The target was the UPF0342 protein FD15_GL001692 from Lactobacillaceae, represented by a sequence that may cover only one domain. Its binding site was almost entirely helical and combined hydrophobic side chains with glutamines and charged residues.

Target sequence: MINIYDYANQLEQNLRQTEEYQELKKAYADVKADENSYKEFKKFQEAQMEFQNKQAKGELTDSDVDKIKSLGEKIEKKKVIMTLMEKERKLAQVMDEINKIMFKPVNELYQD

Starting design, a 63-residue minibinder: SPSPAEKANQELKLRIEFFETALELHKVDKAPDAGSPEGRRRMRELIRRLVEIDEEANEVAAQ

Folding the sequences together gives this model.
């Protein structure tokens, strides 16, 4: 009998050794090591959550959009944050491909 | 229905898209043609996309 969870655990171990994962890990460490960049990264995350909450309540104003523009400008100037986002995008692409492989049997089943 | 891993990846991609849309919004705001009809239309489209990204993020979180 095949235990698919043994293979899933092996995949998780191999993912840790990919360039995409290792580069993401390093990029996040670099952001955390630069105190000013880390603070700006956290401010942007907080502003994004606030924007989302206000949008859900129908309370968005032009001031909220201006805040996002201003934080985008500050973050664009932080190379370590820009690098982090690039590495996150690359890892998300790897996860997309893994997901496609995992769902092939289900997708093939429903193809008529 | 999406797996927990698929949901987590969707949430990551939406956060990245929000960030990239915010950068584009700043870029368009500083462009020489920002005040033109085309520039203003592009700004409105980017603001609408920020809202759409948040709406999709809320839907993914509720799954």
């Amino acid at each position: 009998m095949i235990n698919i969870y043994d293979y899933a655990n092996q995949l998780e171990q191999n993912l840790r050794q990919t360039e995409e994962y290792q580069e993401l890990k390093k990029a996040y460490a670099d952001v955390k090591a630069d105190e000013n960049s880390y603070k700006e990264f956290k401010k942007f995350q907080e502003a994004q959550m606030e924007f989302q909450n206000k949008q859900a309540k129908g309370e968005l104003t032009d001031s909220d959009v201006d805040k996002i523009k201003s934080l985008g400008e500050k973050i664009e100037k932080k190379k370590v944050i820009m690098t982090l986002m690039e590495k996150e995008r690359k890892l998300a692409q790897v996860m997309d491909e893994i997901n496609k492989i995992m769902f092939k049997p289900v997708n093939e089943l429903y193809q008529d | 229905s999406p797996s927990p891993a698929e949901k987590a990846n969707q949430e990551l991609k939406l956060r990245i898209e929000f960030f990239e849309t915010a950068l584009e919004l700043h870029k368009v705001d500083k462009a020489p043609d920002a005040g033109s009809p085309e520039g203003r239309r592009r700004m409105r489209e980017l603001i609408r996309r920020l809202v759409e990204i948040d709406e999709e993020a809320n839907e993914v979180a509720a799954q």

The binder's first helix made most of the contacts, reaching from the target's Asp96 past Phe44 to Lys69, while its second helix lay against the target's Phe51, Gln52 and Gln55. All structures and effects on binding came from computational prediction, with nothing measured. Each step modified the best design so far, termed the incumbent.

## Step 1: N58S

In the binder's second helix, Asn58, which touched and hydrogen-bonded to the target's Gln52, was replaced by serine. The calculation was indifferent, and the starting design remained the incumbent. Ser58 lost the packing but kept a hydrogen bond, suggesting that a smaller polar residue was sufficient.

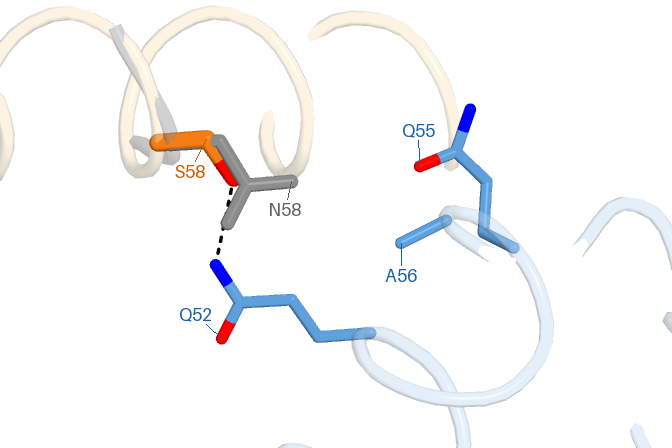
N58S beside the target's Gln52, Gln55 and Ala56, with the old side chain in gray, the new one in orange and target residues in blue. Only one of the repeated predictions is pictured each time, with dashes for its possible hydrogen bonds; a bond that most other predictions lack is treated as absent in the text.

## Step 2: I16Y and L23H

Two first-helix residues were substituted: Ile16, which rested against the target's Glu88 and Arg89, and Leu23, which touched its Gly72, Glu76 and Met82. The pair was disfavored by the calculation. Tyr16 kept both partners, but His23 lost Gly72, and the binder's Asn9 lost a hydrogen bond to the target's Ala92 backbone. The polar rings may have fitted less well than aliphatic chains, although neither was tested alone.

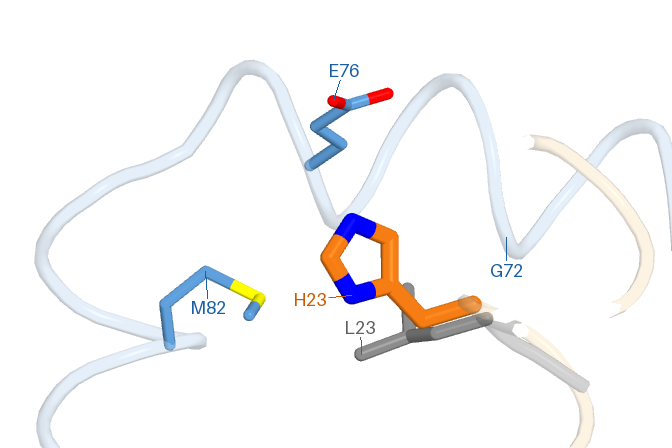
L23H with the target's Gly72, Glu76 and Met82.

## Step 3: L25R

Arginine replaced Leu25, a first-helix residue lying against the target's Lys69. The variant was neither favored nor disfavored and was not retained. Arg25 had no consistent target contact, perhaps because of repulsion from the lysine, and the binder adopted a different pose, which made a local interpretation uncertain.

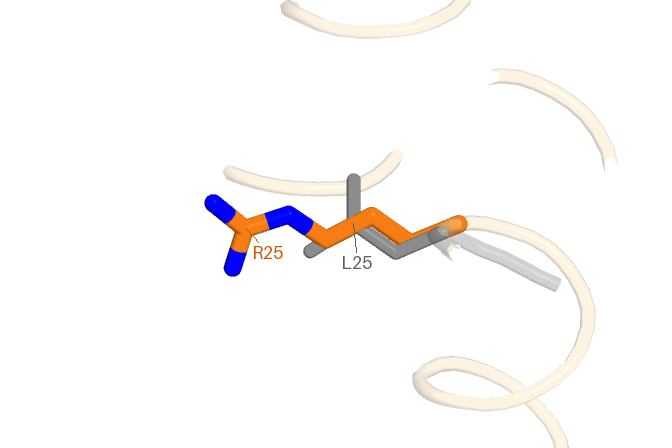
L25R, with the old binder superimposed on the new pose and no target residue near enough to be drawn.

## Step 4: F19V and L50F

The binder's Phe19 sat among the target's Phe44, Ile75, Ile81, Met82 and Met85, while Leu50, on the second helix, touched the target's Phe51. The calculation disfavored shrinking the former to valine while enlarging the latter to phenylalanine. The complex could not be modelled reliably. Short, β-branched valine may have suited the pocket or helix poorly, or Phe50 may have caused crowding.

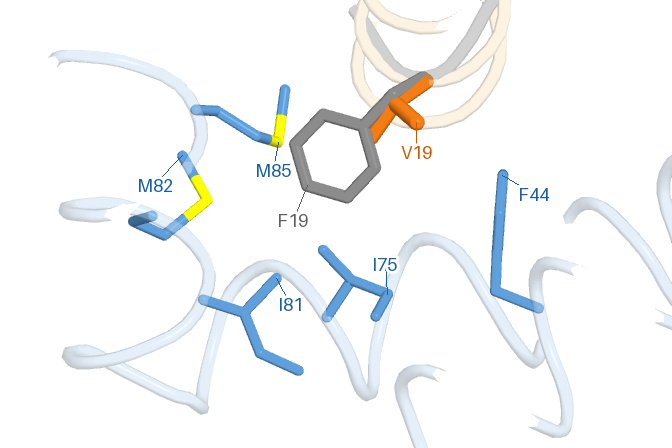
F19V among the target's Phe44, Ile75, Ile81, Met82 and Met85.

## Step 5: F19Q and K27R

The binder's Phe19, in the same hydrophobic pocket, became glutamine, and its Lys27, which had no consistent partner, became arginine. This combination was favored by the calculation and became the incumbent. Gln19 retained only the target's Phe44 and Met85, whereas Arg27 lay against the target's Glu76 and formed a salt bridge with it. The new charge pair was a plausible source of the gain, but its contribution was not isolated.

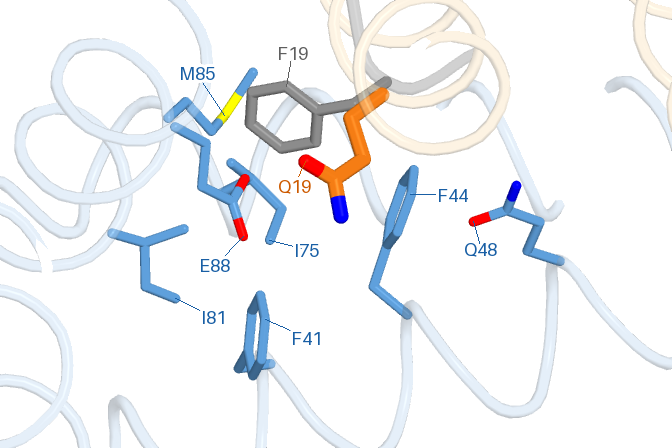
F19Q with target residues including Phe44, Ile75, Met85 and Glu88.

## Step 6: H26M

His26, on the first helix, touched the target's Gly72 and Glu73 and hydrogen-bonded to its Glu76. Substitution by methionine was disfavored. Met26 spread across the target's Lys69, Gly72, Glu73 and Glu76 without the hydrogen bond, and the binder's Phe18 and Leu23 lost contact with the target's Phe44 and Glu76, respectively. In this background, those losses apparently outweighed the broader packing.

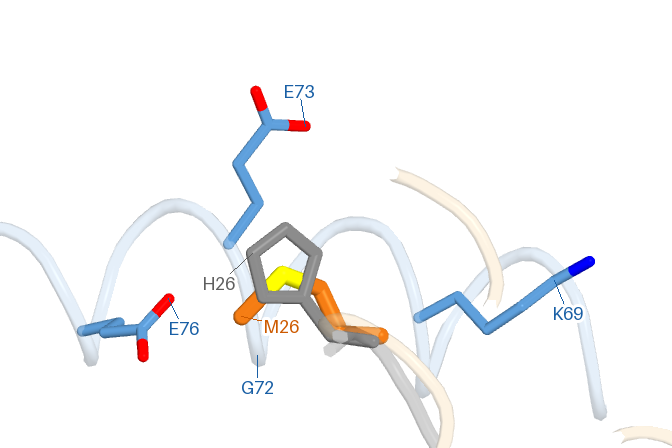
H26M facing the target's Lys69, Gly72, Glu73 and Glu76.

## Step 7: R15T and L23K

Threonine replaced the binder's Arg15, which formed a salt bridge with the target's Glu88, and lysine replaced its Leu23, which touched the target's Glu76 and Met82. The calculation disfavored the result. Thr15 only grazed the target's Gln48, and although Lys23 kept both neighbours, the binder's His26 lost its hydrogen bond. Either removing the salt bridge or placing a charge beside methionine could have been responsible.

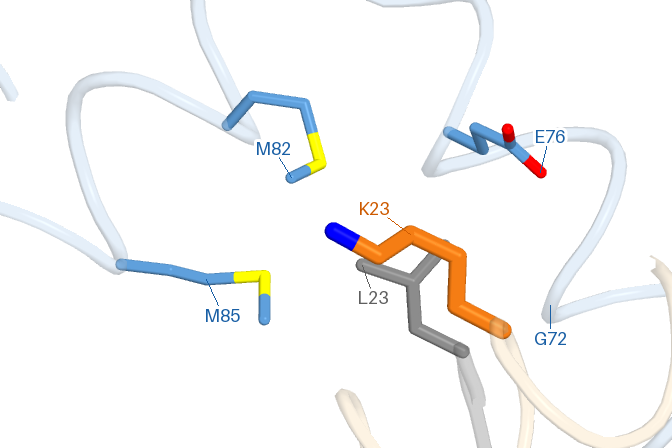
L23K near the target's Gly72, Glu76, Met82 and Met85.

## Step 8: E20F and A22L

Larger hydrophobic residues replaced the binder's Glu20, the salt-bridge partner of the target's Arg89, and its Ala22, which lay against the target's Phe44. The variant was strongly disfavored, and no dependable binding arrangement emerged. Loss of the charge pair and crowding at Phe44 were both possible causes, but there were no reliable contacts to distinguish them.

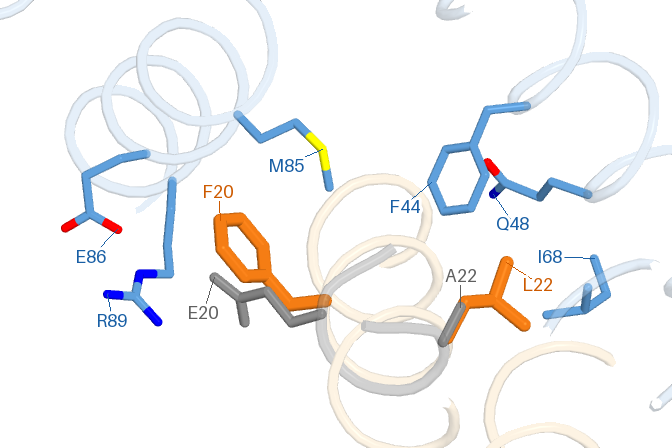
E20F and A22L with target residues including Phe44, Ile68, Met85 and Arg89.

## Step 9: N58G

The binder's Asn58, by now hydrogen-bonded to the target's Gln52 and Gln55, was reduced to glycine. The calculation registered essentially no change, and the incumbent stood. Gly58 made only marginal contact with Gln52. Together with the serine result, this implied that the asparagine's hydrogen bonds added little to predicted binding.

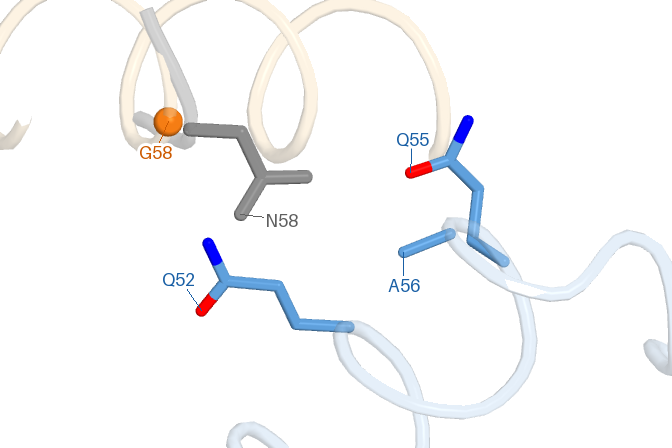
N58G beside the target's Gln52, Gln55 and Ala56.

## Step 10: H26N and D29Q

Neutral amides replaced the binder's His26, hydrogen-bonded to the target's Glu76, and its Asp29, which touched the target's Lys69 and formed a salt bridge with it. The calculation strongly disfavored this pair. Asn26 reached only the target's Glu73, and Gln29 held Lys69 through a hydrogen bond alone. Weakening two neighbouring polar interactions probably cost more than was recovered by a new salt bridge from the binder's Lys30 to Glu73.

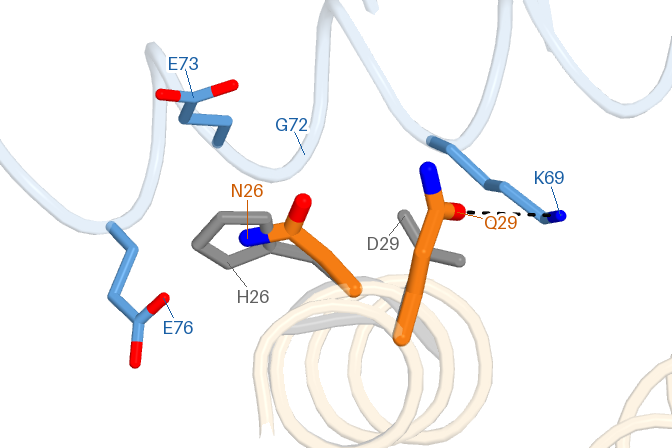
H26N and D29Q opposite the target's Lys69, Gly72, Glu73 and Glu76.

## Step 11: D29E

The binder's Asp29, paired with the target's Lys69, was lengthened by one methylene group. The substitution was disfavored. Glu29 preserved the salt bridge but not the packing against the lysine, and the binder's His26, Met43 and Val51 lost contact with the target's Gly72, Lys69 and Gln55, respectively. Charge alone therefore seemed insufficient, with side-chain length also mattering.

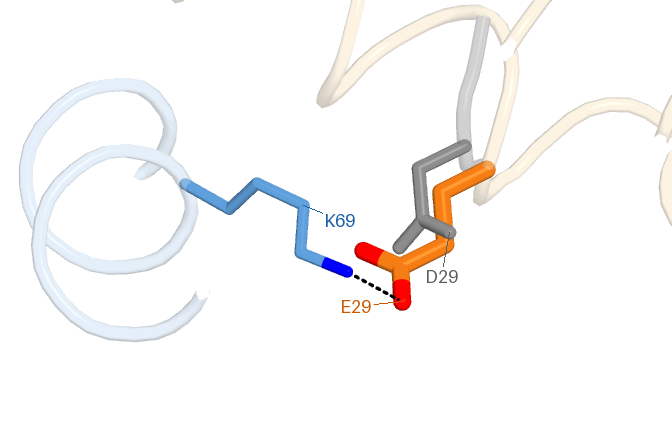
D29E with the target's Lys69.

## Step 12: D54S

Serine replaced Asp54, which lay on the second helix against the target's Phe51, Gln52 and Gln55. The calculation strongly favored this substitution, and it was carried forward. Ser54 kept the same neighbours, while the binder's Val51 shifted to the target's Phe51, and its Glu55 and Ala57 reached the target's Gln55 and Gln52. A small, neutral residue probably avoided the cost of burying a carboxylate beside an aromatic ring and let the helix settle more closely.

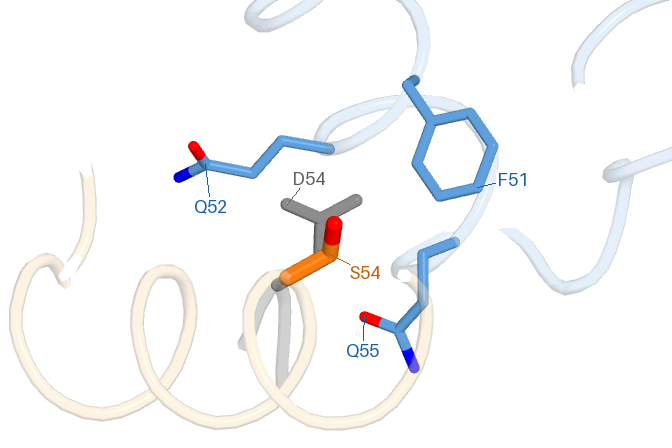
D54S against the target's Phe51, Gln52 and Gln55.

## Step 13: Q19F and H26M

The binder's Gln19, touching the target's Phe44 and Met85, reverted to phenylalanine, and its His26, bonded to the target's Glu76, became methionine. The calculation showed no preference, so neither was kept. Phe19 regained the target's Ile75 and Met82, while Met26 lacked the hydrogen bond. The effects may have cancelled, or both may have been small.

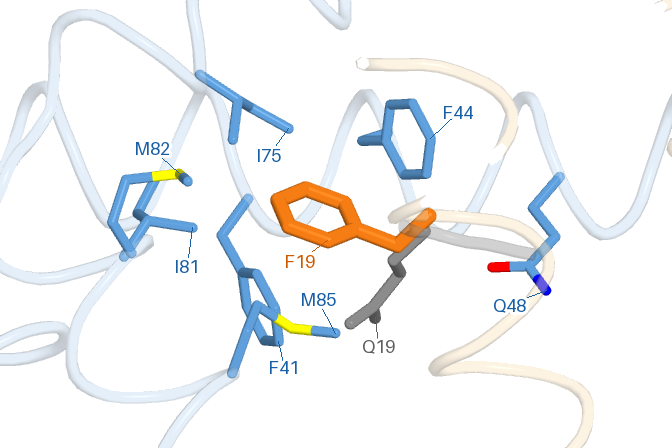
Q19F among target residues including Phe44, Ile75, Met82 and Met85.

## Step 14: E6V

Near the start of the first helix, Glu6, which touched the target's Phe103, was exchanged for valine. The computed outcome was neutral, leaving the incumbent in place. Val6 touched the same ring, suggesting that this peripheral contact depended little on charge.

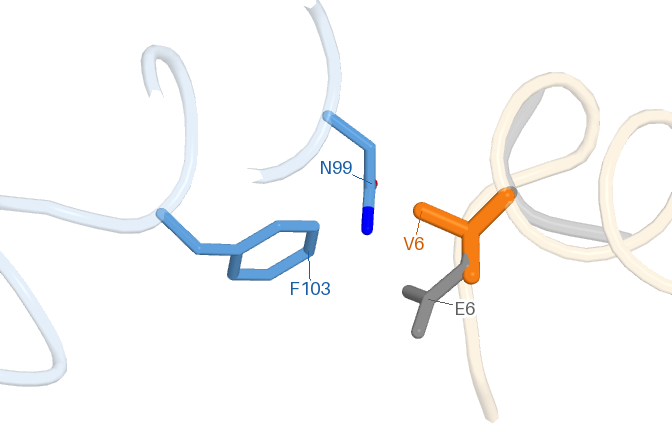
E6V near the target's Asn99 and Phe103.

## Step 15: N9F and L12F

Phenylalanines replaced Asn9 and Leu12, on successive turns of the first helix, which touched the target's Met95 and Ala92, respectively. Favored by the calculation, the pair entered the incumbent. Both contacts persisted, Phe12 also reached the target's Glu88, and the binder's Gln19 gained a hydrogen bond to that glutamate. The larger rings probably covered this surface more fully, although neither could be credited individually.

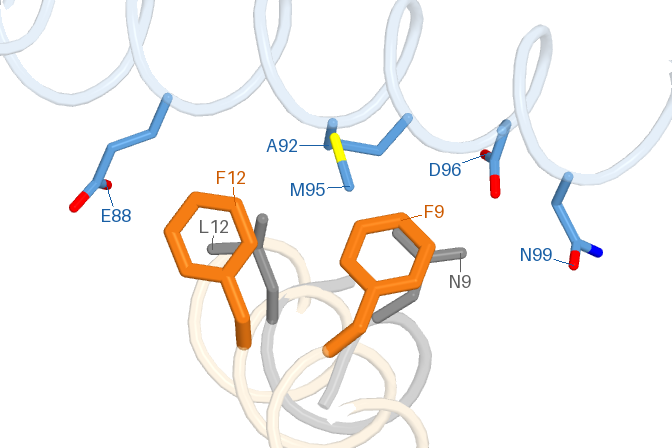
N9F and L12F along the target's Glu88, Ala92, Met95, Asp96 and Asn99.

## Step 16: H26S

The binder's His26, which touched the target's Gly72, Glu73 and Glu76 and hydrogen-bonded to the last, was shortened to serine. The calculation rated the two designs about equally, and histidine stayed. Ser26 hydrogen-bonded to the Glu73 backbone, and the binder's Lys30 formed a salt bridge with Glu76, possibly compensating for the missing ring.

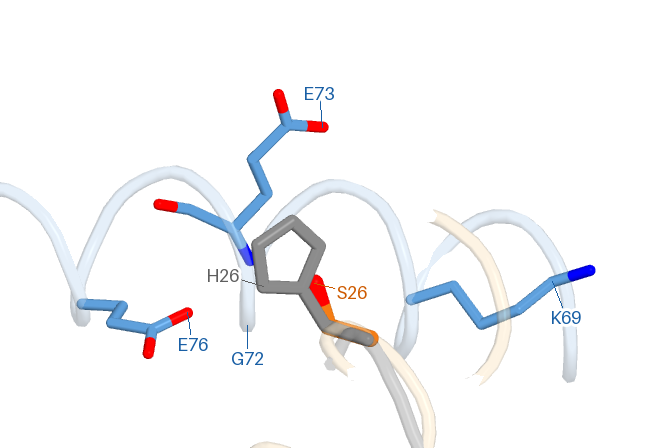
H26S facing the target's Lys69, Gly72, Glu73 and Glu76.

## Step 17: R15F and L25Y

Aromatic residues replaced the binder's Arg15, paired with the target's Glu88, and its Leu25, resting on the target's Lys69. The combination was disfavored by the calculation. Phe15 touched the target's Gln48, and Tyr25 reached its Val65 as well as Lys69, but the salt bridge was gone. Step 7 had shared that loss, pointing to a role for Arg15, although a second substitution confounded both comparisons.

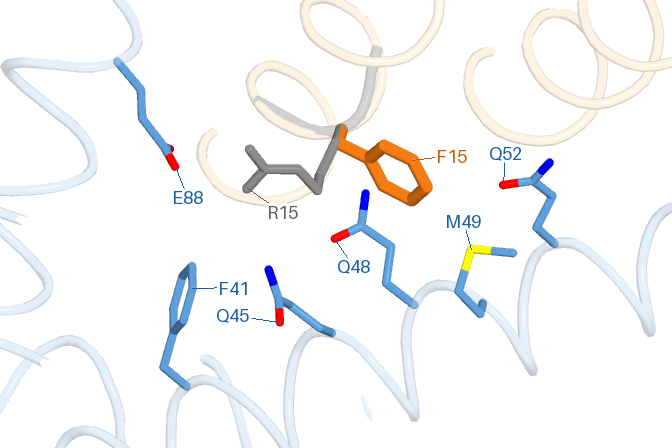
R15F with target residues including Gln45, Gln48 and Glu88.

## Step 18: H26M

Methionine was substituted alone for the current incumbent's His26, which still touched the target's Gly72 and Glu73 and bonded to its Glu76. This time it was neither favored nor disfavored, and the incumbent was retained. Met26 made the same contacts as in step 6, but the binder's Phe18 kept its packing and its Leu23 gained the target's Gly72 and Met85. The cost of losing the hydrogen bond thus appeared to depend on the surrounding interface.

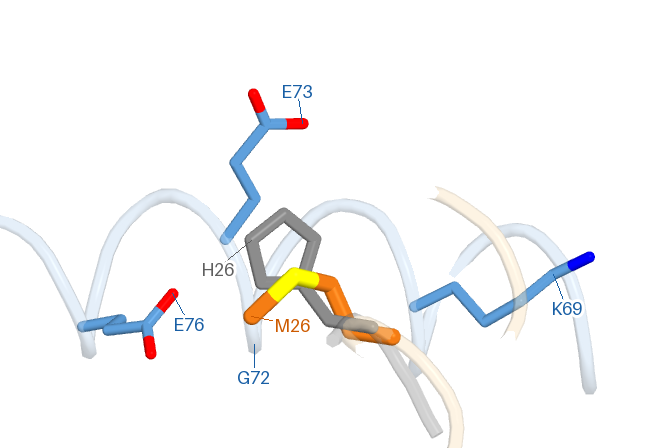
H26M with the target's Lys69, Gly72, Glu73 and Glu76.

## The final design and the target's preferences

The best design carried N9F, L12F, F19Q, K27R and D54S. The calculation strongly favored it over the starting design, and its interface was predicted with confidence.

Final sequence: SPSPAEKAFQEFKLRIEFQETALELHRVDKAPDAGSPEGRRRMRELIRRLVEISEEANEVAAQ

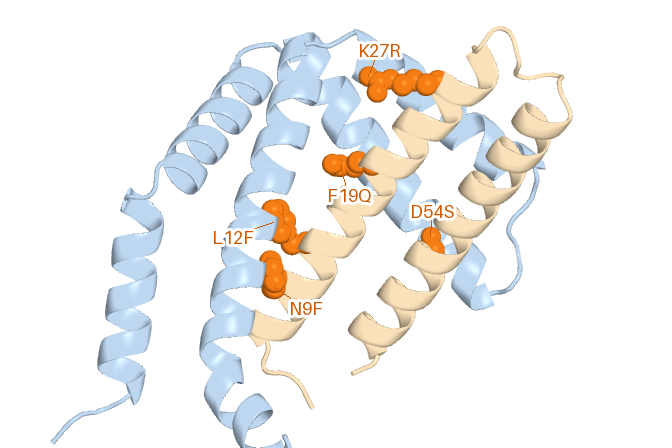
The final complex, with the target in pale blue, the binder in pale orange and side chains that differ from the start as orange spheres.

The predictions favored a hydrophobic centre bordered by complementary charges. The binder's Phe18, Ala22, Leu23 and Leu50 covered the target's Phe44, Phe51, Ile68 and Met82, and phenylalanines at binder positions 9 and 12 were jointly favored over the target's Met95 and Ala92. The binder's Lys13, Arg15, Glu20, Arg27 and Asp29 paired with the target's Asp96, Glu88, Arg89, Glu76 and Lys69, respectively. The clearest individual preferences were for small, neutral serine over aspartate at binder position 54, and for aspartate over the longer glutamate at 29.

Binder positions 6 and 58 tolerated the substitutions tried, position 19 accommodated glutamine or phenylalanine, and position 26 accepted serine or methionine in the later backgrounds. The predictions argued against combinations that removed the charge at 15, 20 or 29, made position 23 polar, enlarged Ala22, or joined Val19 with Phe50, although these cautions rested on paired substitutions.